Mutating a minibinder against methylated-DNA--[protein]-cysteine S-methyltransferase

The target is methylated-DNA--[protein]-cysteine S-methyltransferase from unclassified Candidatus Aminicenantes, possibly just one domain of it.

Target sequence: MARPRLIFTTISFSQGLLLLIKSGSLIKEIKYLASEKDLFSYLAQLEQKYSPKPIRDEISFKEEKDLFHRYFKGQPVNFNHLPLDFSQGTLFQVKVWQEAQNIPYGRTVTYKELAQRINHSGYRSIGQALGQNPFLIVVPCHRVLSSNGRLGGFSAGLSLKKYLLALEGVRL

Starting binder: DDEEELLRVVERFAEAIEIYREFLEELEEARESGDEKAYEKVMWLIEIVKDLIREYFERILAF

Predicted starting complex, target first:
Amino acid sequence: MARPRLIFTTISFSQGLLLLIKSGSLIKEIKYLASEKDLFSYLAQLEQKYSPKPIRDEISFKEEKDLFHRYFKGQPVNFNHLPLDFSQGTLFQVKVWQEAQNIPYGRTVTYKELAQRINHSGYRSIGQALGQNPFLIVVPCHRVLSSNGRLGGFSAGLSLKKYLLALEGVRL
Amino acid sequence: DDEEELLRVVERFAEAIEIYREFLEELEEARESGDEKAYEKVMWLIEIVKDLIREYFERILAF
Repeated sequence: MARPRLIFTTISFSQGLLLLIKSGSLIKEIKYLASEKDLFSYLAQLEQKYSPKPIRDEISFKEEKDLFHRYFKGQPVNFNHLPLDFSQGTLFQVKVWQEAQNIPYGRTVTYKELAQRINHSGYRSIGQALGQNPFLIVVPCHRVLSSNGRLGGFSAGLSLKKYLLALEGVRL
Repeated sequence: DDEEELLRVVERFAEAIEIYREFLEELEEARESGDEKAYEKVMWLIEIVKDLIREYFERILAF
């Protein structure tokens, strides 16, 4: 049974670009690239990860582009209806990512709170799982803070984490 | 504001143009060496950067 060919688009915003890749309606990846140079470096290596290479397709991403456009304008947006391909994650990673999706726009939880919600005792493993998030923003790992409300870590960089939180109206 | 956004799009347009120029050099290198896989890959990248250039140019002209 043939799988739909992979397609991609990019979404530019004030801090860089997002690269979105999907198969049919199923999102495979949402990656932040800080610059066009970083984007093309990533694209140049994409054939190592996906074969055949994804095809650029603007029409098939209309809903995602509209959602992200409104989000980057500072409007509350709920991304949870977008289908995500969790097959590349471990069972633990997926549990963490799916629980992170329950954190509402403009709200935050601590790593400790997230661990408690999934009945897990290790906060470091939560951070490691969030650091491997392949669906930036849609799985809102930027909404998870250290125990005293400090930023903690973020795989796409603390500058972007601060930007996303400020966009959502979160004061630190 | 609108003026800050225009400046950002202009800067990204300029970066995309420079990347396009670099890819044109890489394309000639691939042609000269006879490396067909490299040629096809660079052509694929060129088509993507041309689309970004077009997008940014249209946004600049719409201002």

Every structure and outcome here is a computed prediction, with no binding measurement behind it.

1. What happens when the starting binder takes R8E, I48H, L52A and R59F? Predicted affinity decreases sharply, and the start remains the running best. No reliable pose emerges, so only the old contacts offer clues. Binder Ile48 and Leu52 lie against target Phe40, with Ile48 also reaching Phe8 and Leu43. Polar histidine and small alanine probably cover this hydrophobic patch poorly. The mutations also remove the arginines that touch target Ser14 and hydrogen-bond to Ser12.

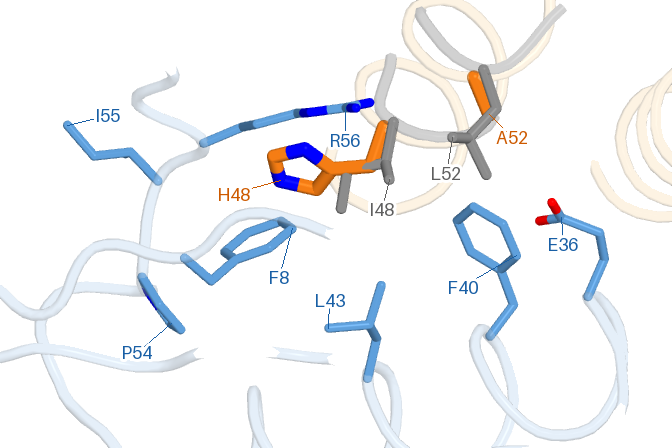
I48H and L52A near target Phe8, Phe40 and Leu43, with old side chains gray, new ones orange and target residues blue. The close-ups each come from a single predicted structure, whose polar contacts are dashed; the text counts only contacts that most of the models share.

2. How do E15S and I19L in the first helix fare with L45F and V49A in the second? The design ranks better and becomes the running best. Binder Ser15 removes a negative charge beside target Glu36, while Leu19 keeps isoleucine's contacts with Glu36 and Phe40. Binder Phe45 adds target Phe40 to the Leu43 and Ala44 contacts that leucine makes, and Ala49 only grazes that ring. Less repulsion and aromatic packing may together outweigh the loss of binder Lys41's salt bridge to target Glu47.

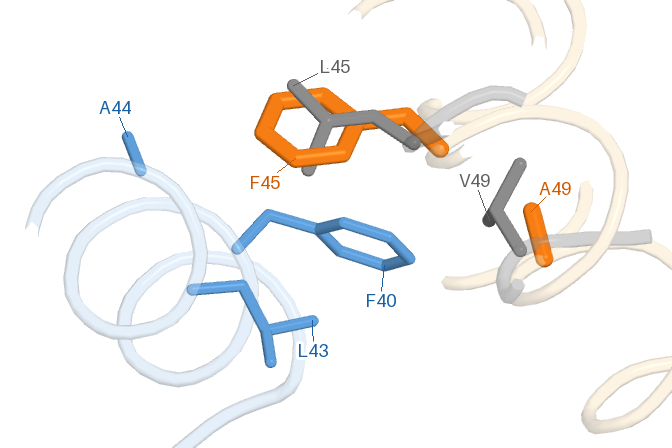
L45F and V49A beside target Phe40, Leu43 and Ala44.

3. What do R8K, S15F, F45Y and Y56K do to the new running best? They are expected to reduce affinity greatly and are dropped. Binder Lys8 still meets target Ser14, and Phe15, like serine, hardly reaches Glu36. Binder Lys56 trades tyrosine's hydrogen bond to Glu36 for a salt bridge and also bonds to target Ser12. Binder Tyr45, however, loses target Leu43 and Ala44, perhaps because its hydroxyl suits that nonpolar surface poorly.

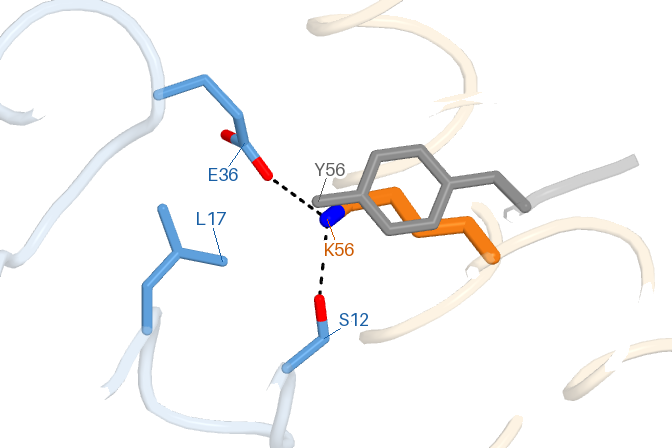
Y56K with target Ser12, Leu17 and Glu36.

4. Where do R12G, F45M, I48V and A49L leave the binder? It ranks far worse, without a dependable pose. Glycine cannot reproduce binder Arg12's hydrogen bond to the target Phe13 backbone or its salt bridge to Glu36, and it tends to loosen helices. The other mutations reshape the surface facing target Phe40, with Val48 shortening a central side chain, so the cause may lie in either helix.

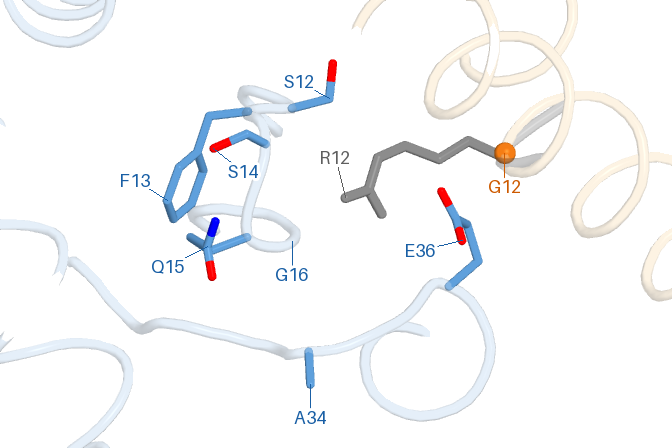
R12G overlaid on the earlier pose, near target Phe13, Gly16 and Glu36.

5. What follows from R8K, F23W, K41R and A49Y? Predicted affinity falls steeply, and the complex cannot be placed with confidence. Binder positions 8 and 41, previously against target Ser14 and Glu47, keep their positive charge. Binder Phe23 and Ala49 both border target Phe40, so enlarging them together plausibly crowds that ring.

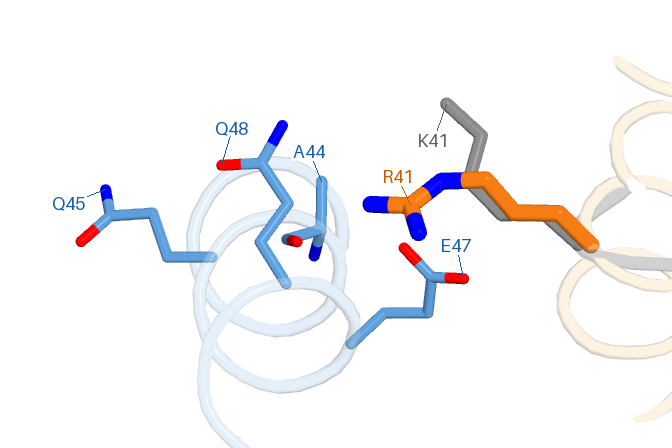
K41R overlaid on the earlier pose, near target Ala44, Glu47 and Gln48.

6. How does the design with S15I, K41I, A49V and E55Y compare? It ranks much worse and docks differently. Binder Ile15 leaves target Glu36 for Ala166, Gly169 and Arg171. Binder Ile41 and Val49 merely brush target Ser159 and Tyr163, while Tyr55 meets target Lys73 in place of glutamate's salt bridge to Arg56. Exchanging polar side chains for greasier ones may make the original site less distinctive.

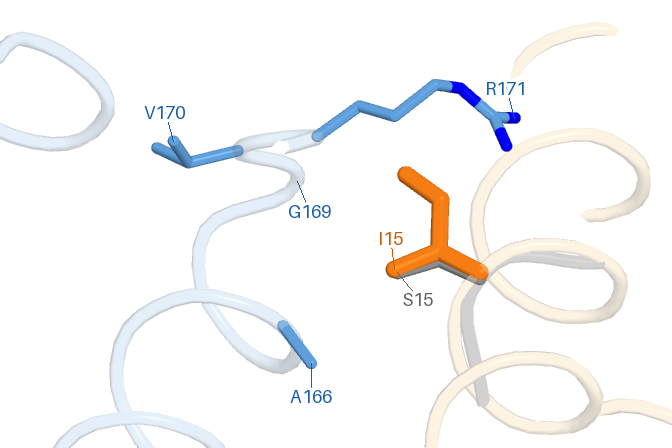
S15I near target Ala166, Gly169 and Arg171, with the old binder overlaid on the new pose.

7. What is the effect of R8L, F23L, I48K and L52M? The set is expected to reduce affinity substantially, and it yields no trustworthy pose. Binder Arg8 borders target Ser14, while Phe23, Ile48 and Leu52 all rest on target Phe40. Leucine and methionine remain hydrophobic, but Lys48 would bring a charge among target Phe8, Phe40 and Leu43, making it the likeliest liability.

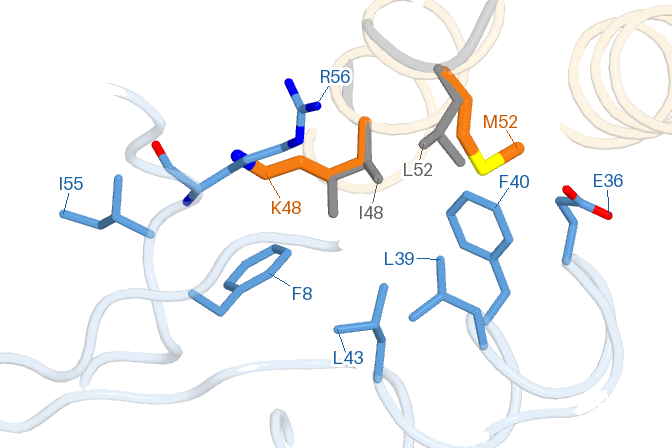
I48K and L52M overlaid on the earlier pose, near target Phe8, Phe40 and Leu43.

8. How do S15L, F23Y, F45Y and D51H change the picture? Predicted affinity decreases markedly. Binder Leu15 leans on target Glu36, Tyr23 retains Phe40, and His51 replaces aspartate's salt bridge to target Arg56 with hydrogen bonds to Arg56 and Glu58. As in design 3, binder Tyr45 loses target Leu43 and Ala44. The repeat casts suspicion on tyrosine here, although both designs also enlarge binder position 15.

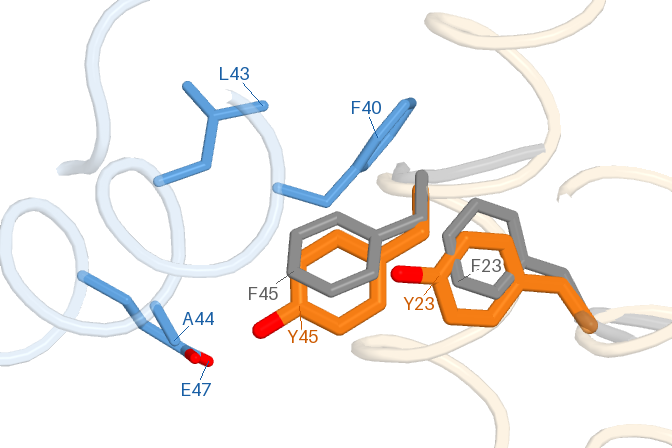
F45Y and F23Y with target Phe40, Leu43 and Ala44.

9. What comes of K41L, D51E, F57G and E58R, all in the second helix? The design ranks far worse and has no convincing pose. Binder Lys41 lies against target Glu47, and Asp51 pairs with target Arg56, using a charge that glutamate preserves. Binder Phe57 and Glu58 have no lasting target contact, so the interface explains little. Replacing a large hydrophobic residue with glycine may instead destabilize the binder's fold.

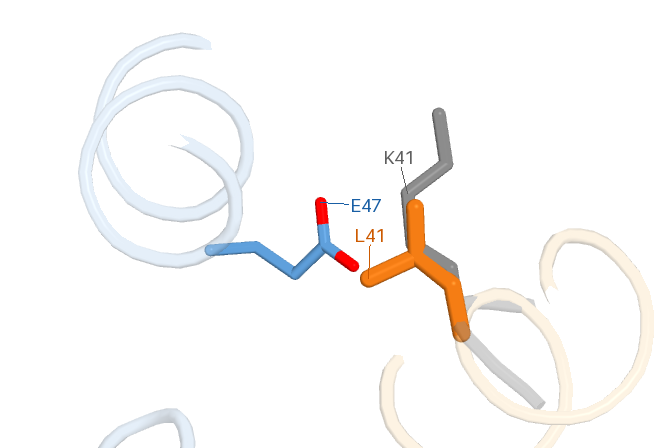
K41L overlaid on the earlier pose, beside target Glu47.

10. What happens with R8M, R12H, K37R and D51G? Predicted affinity increases, making this the running best. Binder Met8 shifts from target Ser14 to Ser12 and Phe13. Binder His12 keeps the backbone bond to Phe13, adds one to Gly16, touches Ser12 and Leu17, and replaces arginine's salt bridge to Glu36 with a hydrogen bond. Binder Ser15 now bonds to Glu36 too. Binder Arg37 gains a salt bridge to target Glu47, while Gly51 gives up the one to Arg56. A closer fit against the target loop may explain the gain, but no mutation is tested alone.

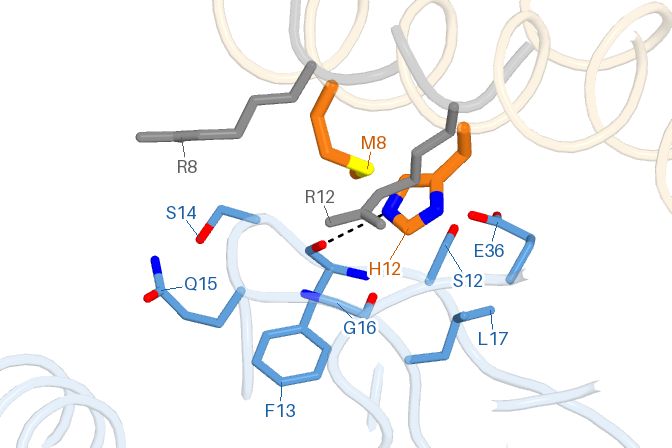
R12H and R8M near target Ser12, Phe13, Gly16, Leu17 and Glu36.

11. How does this running best respond to L19I, K41I, A49S and L52K? It ranks much worse, and its pose becomes uncertain. Binder Leu19 spans target Glu36, Lys37 and Phe40, though isoleucine also fits there in the start. Binder position 41 loses its charge beside target Glu47. More suggestively, Ser49 and Lys52 replace nonpolar neighbors of target Phe40 with groups that prefer water.

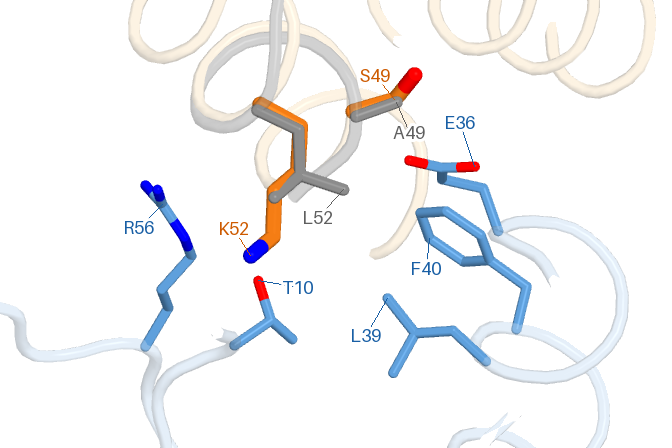
L52K and A49S overlaid on the earlier pose, near target Leu39, Phe40 and Arg56.

12. What do E5L, F23T, F45L and E55Q bring? Predicted affinity drops a long way, with no clear pose. Binder Glu5 only skims target Lys73, but Phe23 and Phe45 supply aromatic packing around target Phe40 that threonine and leucine probably cannot match. Neutral Gln55 also forfeits glutamate's salt bridges to target Arg56 and Lys65, even as it removes a like charge near Glu58.

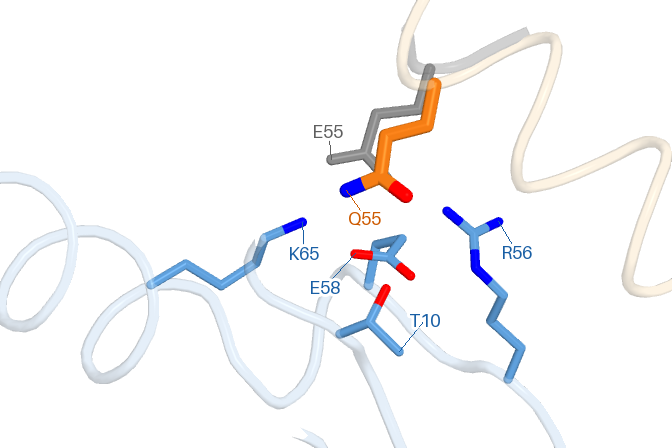
E55Q overlaid on the earlier pose, near target Arg56, Glu58 and Lys65.

13. How do E5I, M8F, S15A and F45M fare? Predicted affinity is essentially unchanged, so the running best stands. Binder Ile5 stays peripheral, Phe8 lies on target Phe13 and Ser14, and Ala15 touches Glu36 without serine's hydrogen bond. Binder Met45 holds target Phe40 and Ala44 but not Leu43. Binder Arg37's salt bridge disappears as well, suggesting that neither polar link is essential.

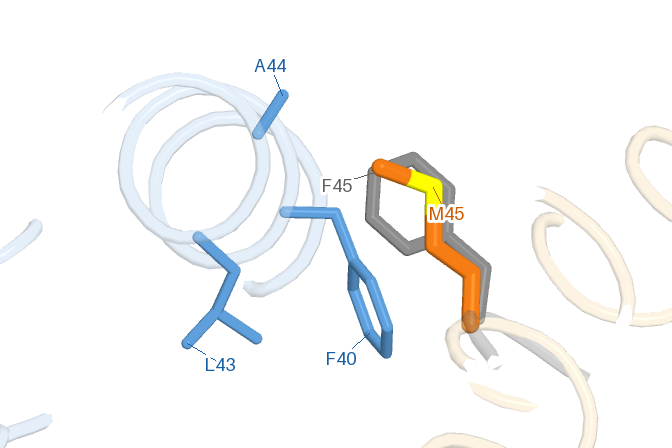
F45M beside target Phe40, Leu43 and Ala44.

14. What results from E5Y, M8S, L19E and R37F? They are expected to reduce affinity severely, and no firm pose is found. Binder Glu19 would set a negative charge beside target Glu36 and the Phe40 ring, where leucine fits. Binder Ser8 offers less surface to target Ser12 and Phe13, and Phe37 cannot pair with Glu47. Tyr5 replaces a marginal contact, so Glu19 seems the strongest suspect.

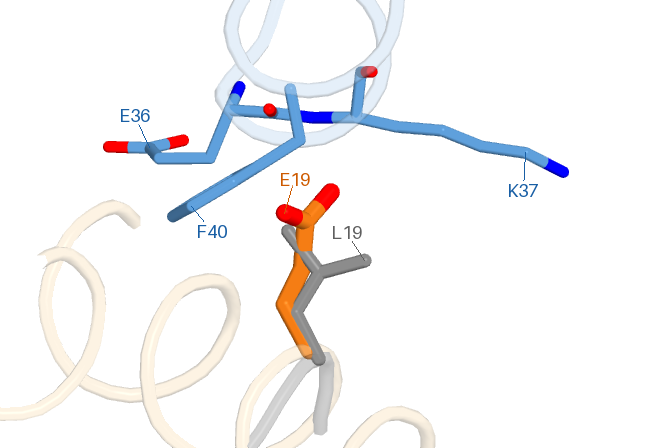
L19E overlaid on the earlier pose, near target Glu36, Lys37 and Phe40.

15. Where does the design with E4A, R21N, E40D and K41L rank? It comes out about level with the running best and is not kept. Binder positions 4, 21 and 40 make no persistent target contact before or after. Binder Leu41 lies against target Glu47 as lysine does, so that charge appears dispensable. Losing contact between binder Phe45 and target Leu43 has no evident cost.

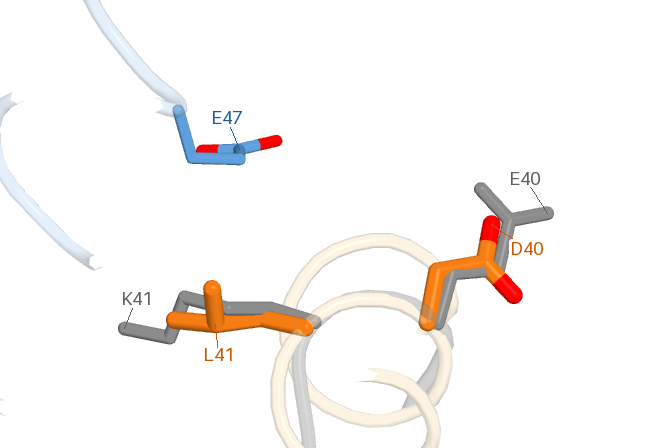
K41L and E40D with target Glu47.

16. What is the outcome of E5R, F45I, I48M and E55A? The design ranks far worse and lacks a reliable pose. Binder Phe45 and Ile48 jointly cover target Phe40 and Leu43, and their replacements stay hydrophobic but differ in shape, which may spoil the fit. Binder Ala55 cannot pair with target Arg56 or Lys65, and Arg5 would bring a positive charge near target Lys73.

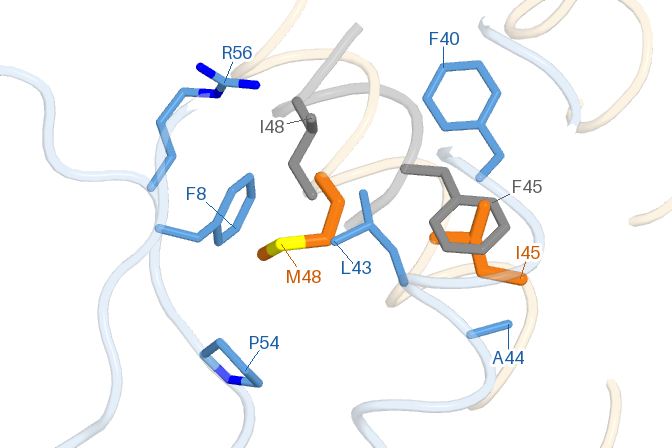
I48M and F45I near target Phe8, Phe40, Leu43 and Ala44.

17. How do L19A, K41R, E55N and Y56R affect the binder? Predicted affinity decreases greatly. Binder Ala19 scarcely reaches target Phe40, and Arg41 only grazes Glu47. Binder Asn55 bonds to target Glu58 but loses glutamate's salt bridges. Binder Arg56 replaces tyrosine's hydrogen bond with a salt bridge to target Glu36, while His12 loses its bonds to Glu36 and the loop backbone. The new charge pair apparently cannot offset these losses.

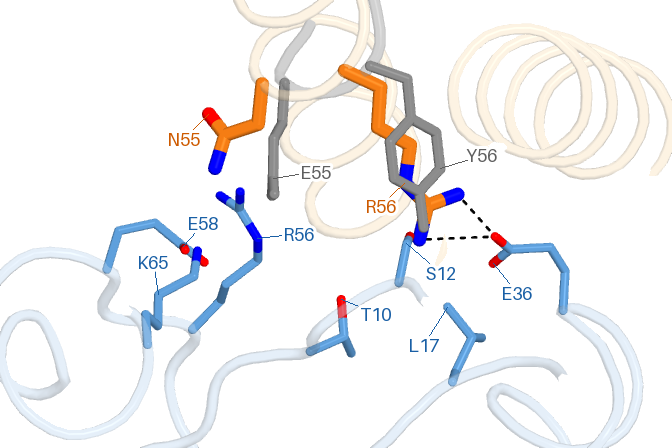
E55N and Y56R near target Ser12, Glu36, Arg56, Glu58 and Lys65.

Design 10 is the best overall, ranking better than the start with a confidently predicted interface. It carries E15S, I19L, L45F and V49A from design 2, plus R8M, R12H, K37R and D51G.

Final binder: DDEEELLMVVEHFASAIELYREFLEELEEARESGDERAYEKVMWFIEIAKGLIREYFERILAF

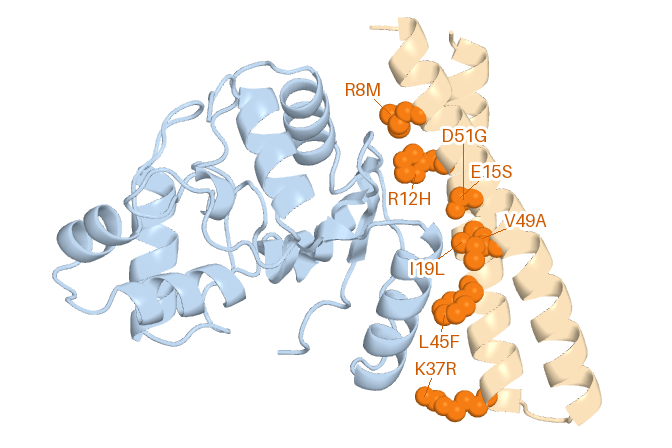
The whole final complex, with the target pale blue, the binder pale orange and side chains that differ from the start as orange spheres.

The predictions favor a well-fitted hydrophobic surface around target Phe40 and Leu43, built from binder Leu19, Phe23, Phe45, Ile48 and Leu52, with a small Ala49 alongside and Trp44 reaching target Lys53 and Pro54. Methionine is tolerated at binder position 45 in one combination.

Against the target loop from Ser12 to Gly16, they favor methionine or phenylalanine at binder position 8, histidine at 12 for backbone hydrogen bonds, and Arg59 bonding to Ser12. Target Glu36 suits neutral partners: binder His12, Tyr56 and a small serine or alanine at 15. Binder Glu55 complements target Arg56 and Lys65, while the charges at binder positions 41 and 51 appear optional.

The predictions argue against charge, crowding or lost packing around target Phe40, and against bulk at binder position 15, tyrosine at 45, a positive charge at 56 or a neutral residue at 55. Because every design changes several residues together, these preferences remain inferences.